Q: What chemical problem does this site on the Neptunomonas Roadblock/LAMTOR2 domain-containing protein pose for a nanobody?

A: Its helices mix leucine, isoleucine and valine with lysine, arginine and glutamate, so a binder must cover greasy surface while accommodating charges. Structures and outcomes here are computed, not measured.

Q: The target is: MSQILTKLDKLSGSECSVLFSGTKPIASSFPKDKLLYLKLGHQAFTLIFKQATKTNPDYDEAHIQIGHYRLMCYRVNDTSLFIALLPERSEIHKAQRVLRESRPLFIKMIAKLTQASDKLKPAN

The starting nanobody, numbered sequentially, is: QVQLQESGGGLVQAGGSLRLSCAASGSISGNYTETWYRQAPGKQREWVATMNYFGLVFYASSVEGRFTLSRDNAKNTVYLQMNSLKPEDTAVYYCNLETGRRDYWGQGTQVTVSS

In silico complex, binder last:
């Protein structure tokens, strides 16, 4: 599972990334020395999306800066977040493109790793 | 519009191999994600594997290590290589292509694995 995030990190230029289901990190490439960013990011983005979706339920992307890092977050569904940690001077547009195009993959990863009912598009 | 055509299905003995193709015709505008699903008689449609625009692939646990997705961009074709086939893999396999605006579906190709 961390192999897919490591590959995604290389494609996006992120240093590390994590997929949350609720409060649980179900897949992560965060090393131990970056766990504070993961914790602070999750807390911040949870609050941000709680407020933002009251106004626009389709709001699904947010960024914050903590120190010399940018955290980019994508709301995958109502209870799931994807967070990437990027160095401050990273190619933001490249990262946005790669991560947005990976949203269908995040949905599959959540379904598999939580054993929840598949919310994937029906064939019919 | 875009038409998807699956091919490569058939009858094979357990332990054998098949390669399914999903060829796209017409103009594909923009980036796309390709997914294979399968449906056995009397069962719900089951996700098999997904490949995003950049070639990153994720597999269902039931097929991981046995199935491989790949893409030939010159031919607008995605391949599902199925090795070590089991009777449980018997199903109609469907190709899905999602572009952000629309979903496209093929007609399906039958795979039957005999013991």
């Amino acid at each position: 599972m961390s192999q897919i995030l490591t590959k995604l990190d290389k494609l996006s230029g992120s240093e590390c990334s994590v997929l949350f289901s609720g409060t649980k990190p179900i897949a992560s490439s965060f090393p131990k020395d970056k766990l504070l960013y993961l914790k602070l990011g999750h807390q911040a983005f949870t609050l941000i999306f709680k407020q933002a979706t009251k106004t626009n339920p389709d709001y699904d992307e947010a960024h914050i800066q903590i120190g010399h890092y940018r955290l980019m977050c994508y709301r995958v569904n109502d209870t799931s977040l994807f967070i990437a940690l990027l160095p401050e001077r990273s190619e933001i547009h490249k990262a946005q493109r790669v991560l947005r195009e990976s949203r269908p993959l995040f949905i599959k990863m959540i379904a598999k790793l939580t054993q929840a009912s598949d919310k994937l598009k029906p064939a019919n | 519009q875009v038409q998807l055509q699956e091919s490569g299905g058939g009858l094979v003995q357990a332990g054998g191999s098949l390669r399914l193709s999903c060829a796209a015709s017409g103009s594909i505008s923009g980036n796309y994600t390709e997914t294979w699903y399968r449906q056995a008689p009397g069962k719900q449609r089951e996700w098999v594997a997904t490949m995003n625009y950049f070639g990153l692939v994720f597999y269902a646990s039931s097929v991981e290590g046995r199935f491989t997705l790949s893409r030939d961009n010159a031919k607008n074709t995605v391949y599902l290589q199925m090795n070590s086939l089991k009777p449980e893999d018997t199903a109609v396999y469907y190709c899905n292509l999602e572009t952000g605006r629309r979903d496209y579906w093929g007609q399906g190709t039958q795979v039957t694995v005999s013991s």

Each variant alters the parent, the best nanobody so far. What does glutamate in place of Tyr53, in CDR2, do?

A: The modelled interface deteriorates. Tyr53 only grazes target Arg97, and the variant has no reliable pose. Repulsion from target Glu101 is one possible cause.

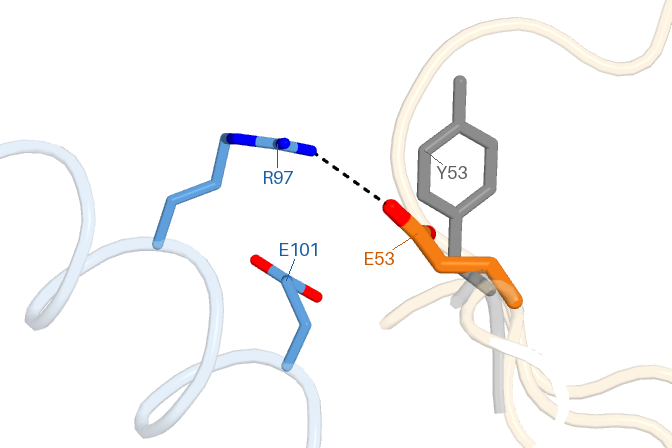
Glutamate (orange) replaces Tyr53 (gray) near target Arg97 and Glu101 (blue). Only one of the repeated predictions is pictured each time, with dashes for its possible hydrogen bonds; the description keeps to bonds found in a majority of the models.

Q: Histidine in place of Asn52, with glutamine in place of Glu98 in CDR3?

A: This scores far below the parent. Asn52 hydrogen-bonds to target Ser102, while Glu98 brushes target Pro104. The new pose is uncertain, and either substitution could be responsible.

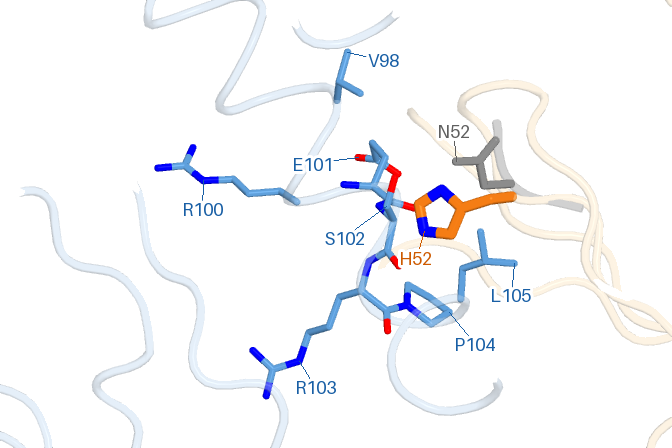
Histidine replaces Asn52 near target Ser102, overlaid on the parent's pose.

Q: Aspartate in place of Thr35 in CDR1, and isoleucine in place of Leu56?

A: The pair is expected to hurt badly. Thr35 scarcely meets target Lys108, but Leu56 nestles among target Ile4, Lys7, Leu8 and Leu105. Isoleucine's shape may fit poorly there, though no dependable pose shows it.

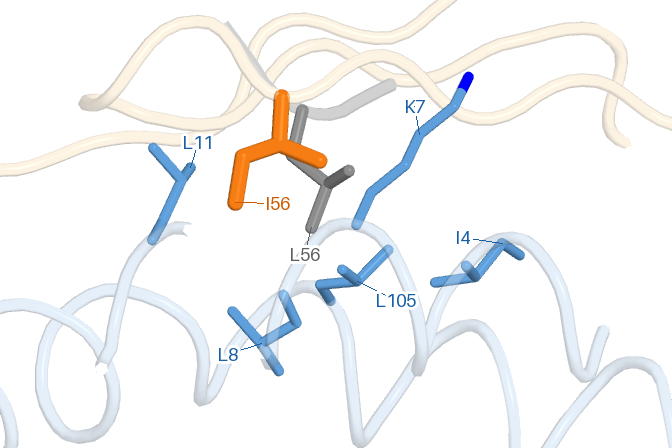
Isoleucine replaces Leu56 near target Ile4, Leu8 and Leu105.

Q: Proline in place of Phe54?

A: Binding becomes much less likely, by the model. The ring of Phe54 lies against target Arg97, Val98 and Glu101. Proline removes that broad surface and constrains the backbone, which may explain why no clear pose emerges.

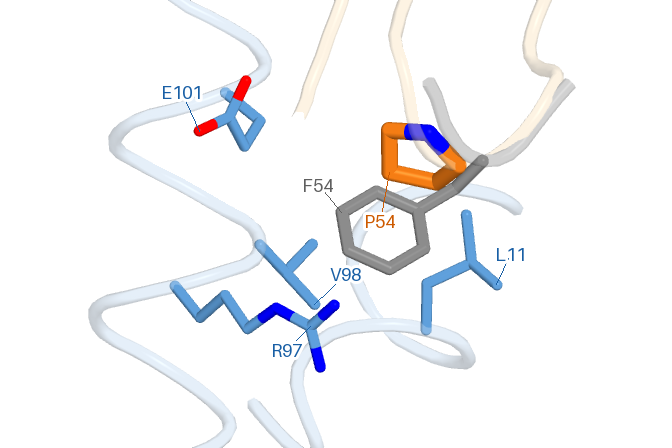
Proline replaces Phe54 near target Val98 and Glu101, overlaid on the parent's pose.

Q: Threonine in place of Asn31, in CDR1?

A: The modelled interface improves, and this becomes the parent. Both side chains touch and hydrogen-bond to target Glu101, while framework Trp47 trades target Leu120 for Lys112. These contacts do not clearly explain the gain.

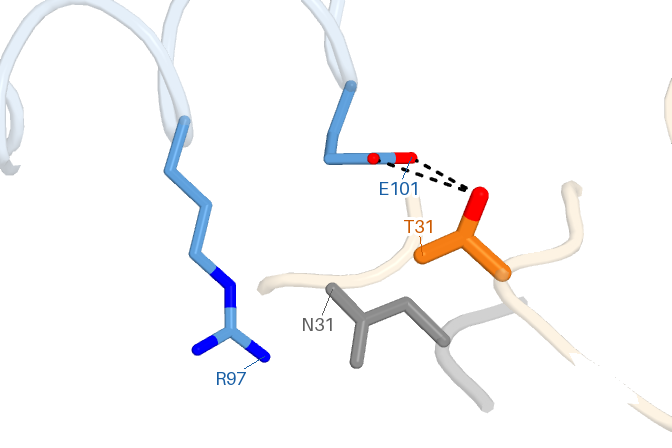
Threonine replaces Asn31 near target Arg97 and Glu101.

Q: Serine in place of Phe58, with isoleucine in place of Glu98?

A: They are expected to hurt greatly. Phe58 spans target Met1, Ile4, Leu105, Lys108, Met109 and Lys112, whereas Glu98 is marginal. Small, polar serine probably cannot cover that patch, but the pose is unresolved and isoleucine may contribute.

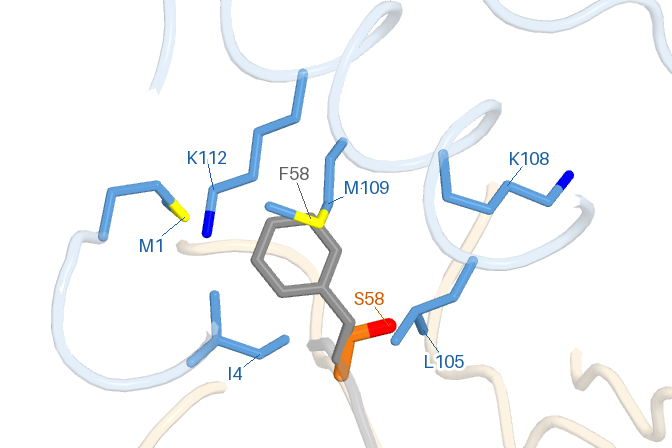
Serine replaces Phe58 near target Ile4 and Met109, overlaid on the parent's pose.

Q: Leucine in place of both Thr33 and Tyr53, lysine in place of Asn52, and tryptophan in place of Phe54?

A: The variant falls far below the parent. It alters Thr33, which touches target Pro104, and the CDR2 stretch meeting target Ser102 and Val98. Without a trustworthy pose, no single cause stands out.

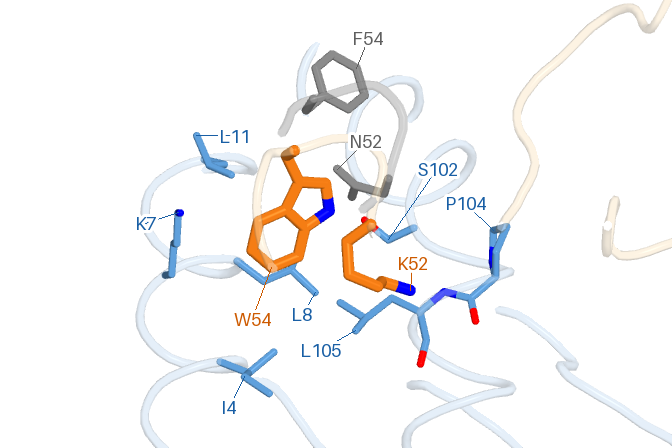
Tryptophan replaces Phe54 and lysine replaces Asn52, with target Leu8, Ser102 and Leu105.

Q: Valine in place of Thr33, arginine in place of Thr35, aspartate in place of Tyr59, and glutamine in place of Tyr104?

A: The modelled interface deteriorates sharply, leaving the pose uncertain. In the parent, Tyr59 bonds to target Lys112 through its backbone, and Tyr104 has no lasting contact. Arginine might repel target Lys108, but its effect is not isolated.

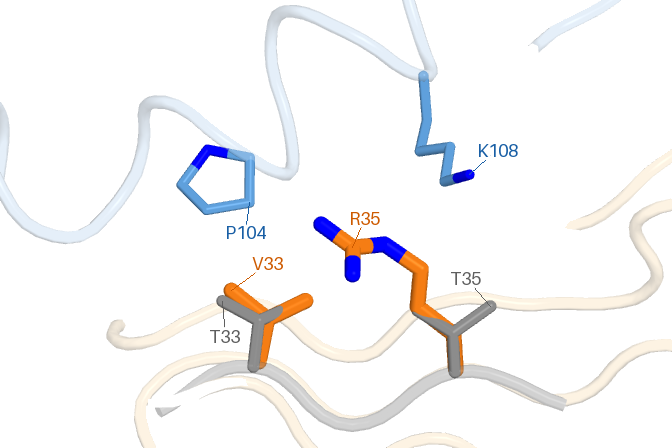
Arginine replaces Thr35 and valine replaces Thr33 near target Pro104 and Lys108, overlaid on the parent's pose.

Q: Leucine in place of Phe54?

A: It scores far below the parent, with no settled pose. Hydrophobicity alone seems insufficient beside target Val98 and Glu101; a flat ring probably fits better.

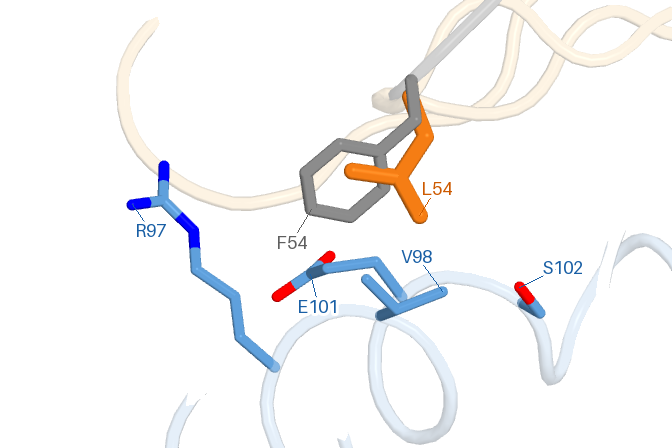
Leucine replaces Phe54 near target Val98 and Glu101, overlaid on the parent's pose.

Q: Serine in place of Gly30, and leucine in place of Phe58?

A: Together they are expected to help, and both are kept. Position 30 makes no lasting contact either way. Leu58 retains target Met1, Lys108, Met109 and Lys112 but loses Ile4 and Leu105, while Trp47 regains target Leu120. A ring appears dispensable here, though the gain is unexplained.

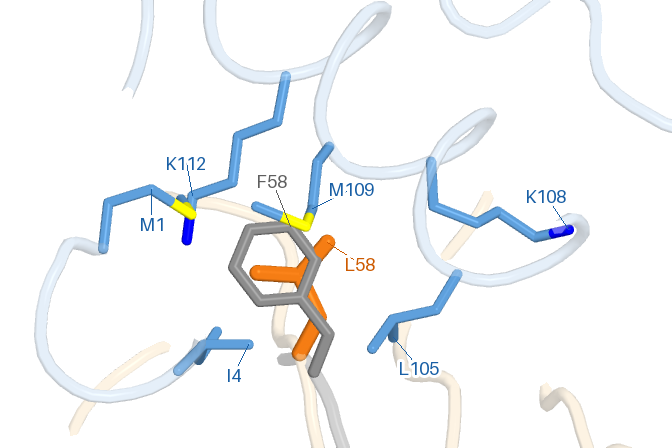
Leucine replaces Phe58 near target Met1, Lys108, Met109 and Lys112.

Q: Leucine in place of Thr33, with tyrosine in place of Phe54?

A: This is more likely to bind, by the model, and becomes the parent. Leu33 still touches target Pro104. Tyr54 keeps the ring against target Val98 and Glu101 and gains a hydrogen bond to that glutamate, while Thr31 loses its own. The hydroxyl plausibly helps, although leucine may too.

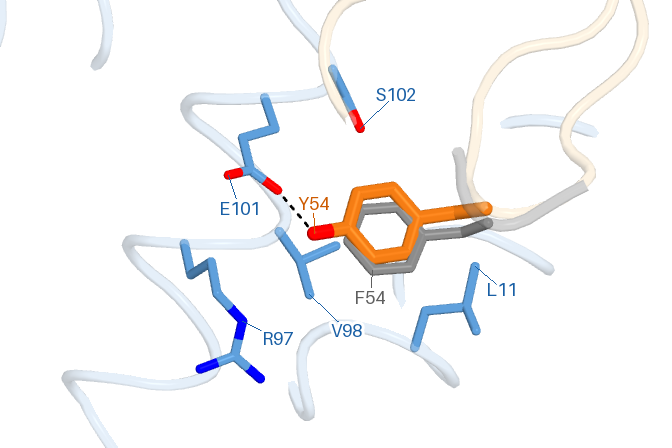
Tyrosine replaces Phe54 near target Val98 and Glu101.

Q: Isoleucine in place of Leu33, and serine in place of Asn52?

A: The modelled interface deteriorates greatly. Ile33 keeps target Pro104, but Ser52 lacks asparagine's hydrogen bond to target Ser102, perhaps being too short. The binder's Glu98 also loses a salt bridge it has by now formed with target Lys108.

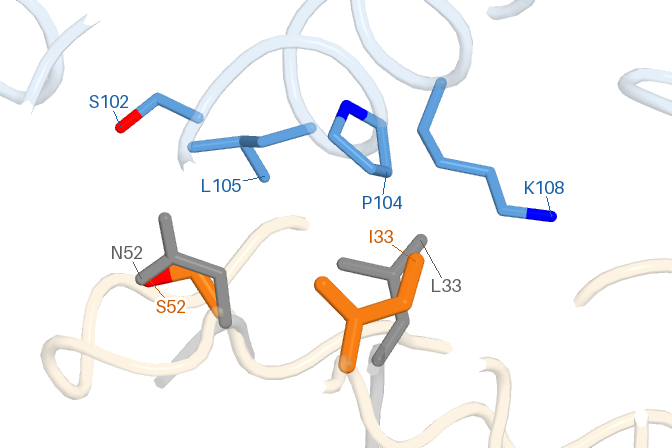
Isoleucine replaces Leu33 and serine replaces Asn52 near target Ser102 and Pro104.

Q: Methionine in place of Glu34, alanine in place of Val57, glutamine in place of Thr99, and asparagine in place of Asp103?

A: The set scores above the parent and carries forward. Positions 34 and 99 have no steady contact, and 57 only skims target Ile4. Asn103 gives up aspartate's salt bridge to target Lys121. Meanwhile Leu56 gains target Ile4, and Leu58 exchanges target Lys112 for Leu105, so better hydrophobic seating may be an indirect benefit.

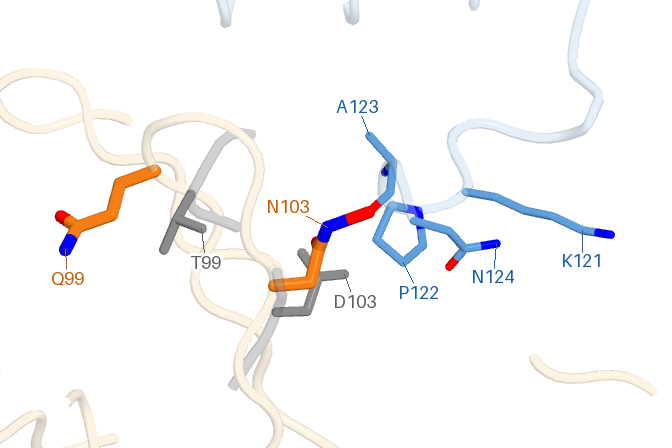
Asparagine replaces Asp103 and glutamine replaces Thr99, with target Lys121 and Ala123.

Q: Tyrosine in place of Leu56, with isoleucine in place of Asn103?

A: A large drop in binding is predicted. Tyr56 keeps leucine's contacts, reaches target Met109 and hydrogen-bonds to the backbone of target Ile4; Ile103 rests against target Ala123. Leu58 loses target Met1, possibly through crowding, but the added contacts leave the drop hard to explain.

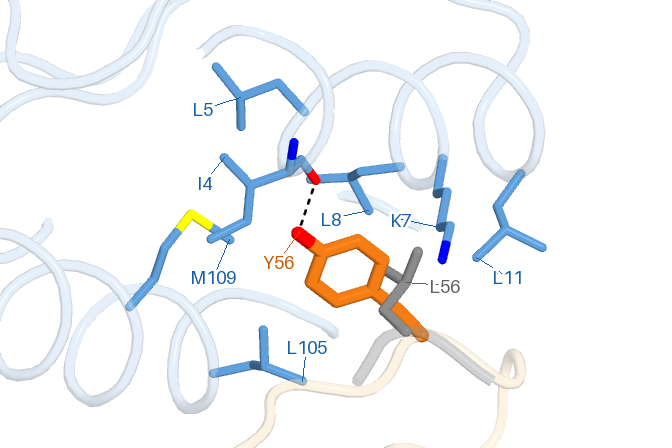
Tyrosine replaces Leu56 among target Ile4, Leu8 and Met109.

Q: Serine in place of Arg101, and threonine in place of Asn103?

A: The modelled interface is essentially unchanged, so the parent stays. The binder's position 101 has no lasting contact, and 103 grazes target Ala123 either way, suggesting that both are peripheral.

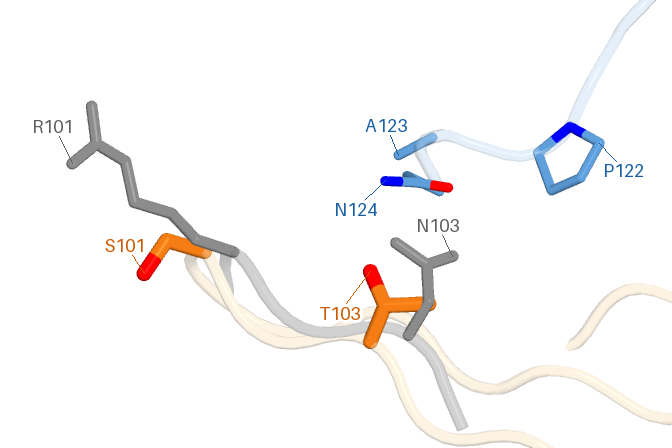
Threonine replaces Asn103 and serine replaces Arg101, with target Pro122 and Ala123.

Q: Lysine in place of Ser30, with valine in place of Leu33?

A: Binding is much less likely, by the model. In this parent Ser30 hydrogen-bonds to target Glu101, and Leu33 reaches target Pro104, Leu105 and Lys108. Lysine makes no steady contact despite its complementary charge, and shorter valine keeps only Pro104. Either loss could matter.

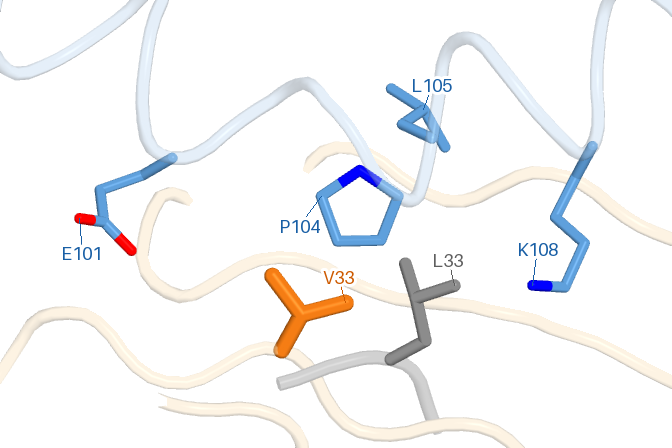
Valine replaces Leu33 near target Pro104, Leu105 and Lys108.

Q: Valine in place of Leu33, with tryptophan in place of Leu56?

A: This scores far below the parent. Valine again touches only target Pro104, while Trp56 loses target Ile4 and Leu105. Ser30 and Tyr54 lose their hydrogen bonds to target Glu101, suggesting that the pair unseats the neighboring loops.

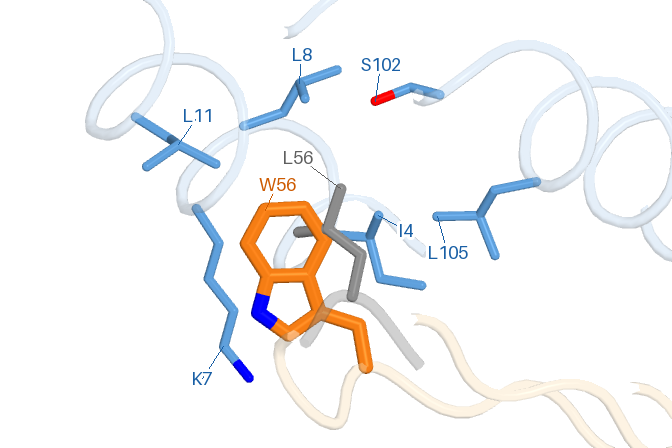
Tryptophan replaces Leu56 near target Lys7, Leu8 and Leu11.

Q: Which design is best overall?

A: The one completed by Met34, Ala57, Gln99 and Asn103, which also carries Ser30, Thr31, Leu33, Tyr54 and Leu58. Its predicted interface is confident and scores far above the start: QVQLQESGGGLVQAGGSLRLSCAASGSISSTYLMTWYRQAPGKQREWVATMNYYGLALYASSVEGRFTLSRDNAKNTVYLQMNSLKPEDTAVYYCNLEQGRRNYWGQGTQVTVSS

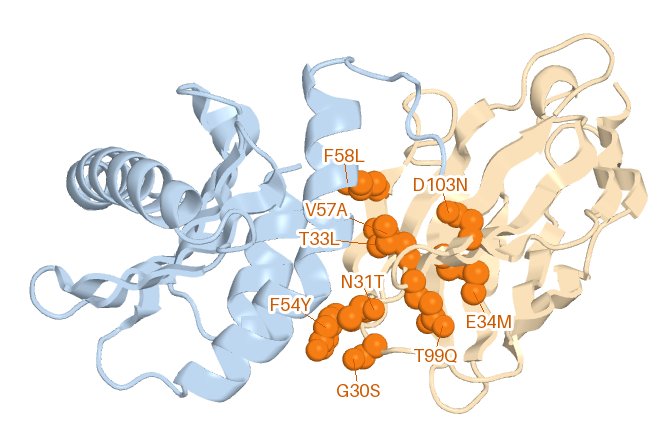
The final complex, with target pale blue, binder pale orange and changed side chains as orange spheres.

Q: What does this target want from a binder?

A: The predictions favor leucines at binder positions 33, 56 and 58, covering the hydrophobic surface around target Ile4, Leu8, Pro104, Leu105 and Met109. They favor an aromatic ring at 54, with tyrosine and Ser30 hydrogen-bonding to target Glu101, Thr31 alongside, and Asn52 bonding to target Ser102. Framework Tyr37, Trp47 and Trp105 meet the target's loop at Leu120 and Pro122, while binder Glu64 pairs with target Lys112.

The clearest substitutions to avoid are proline or leucine at 54 and glutamate at 53. The predictions also disfavor valine or isoleucine at 33, serine at 58, and replacing Asn52 or Leu56, although that evidence comes only from combined substitutions.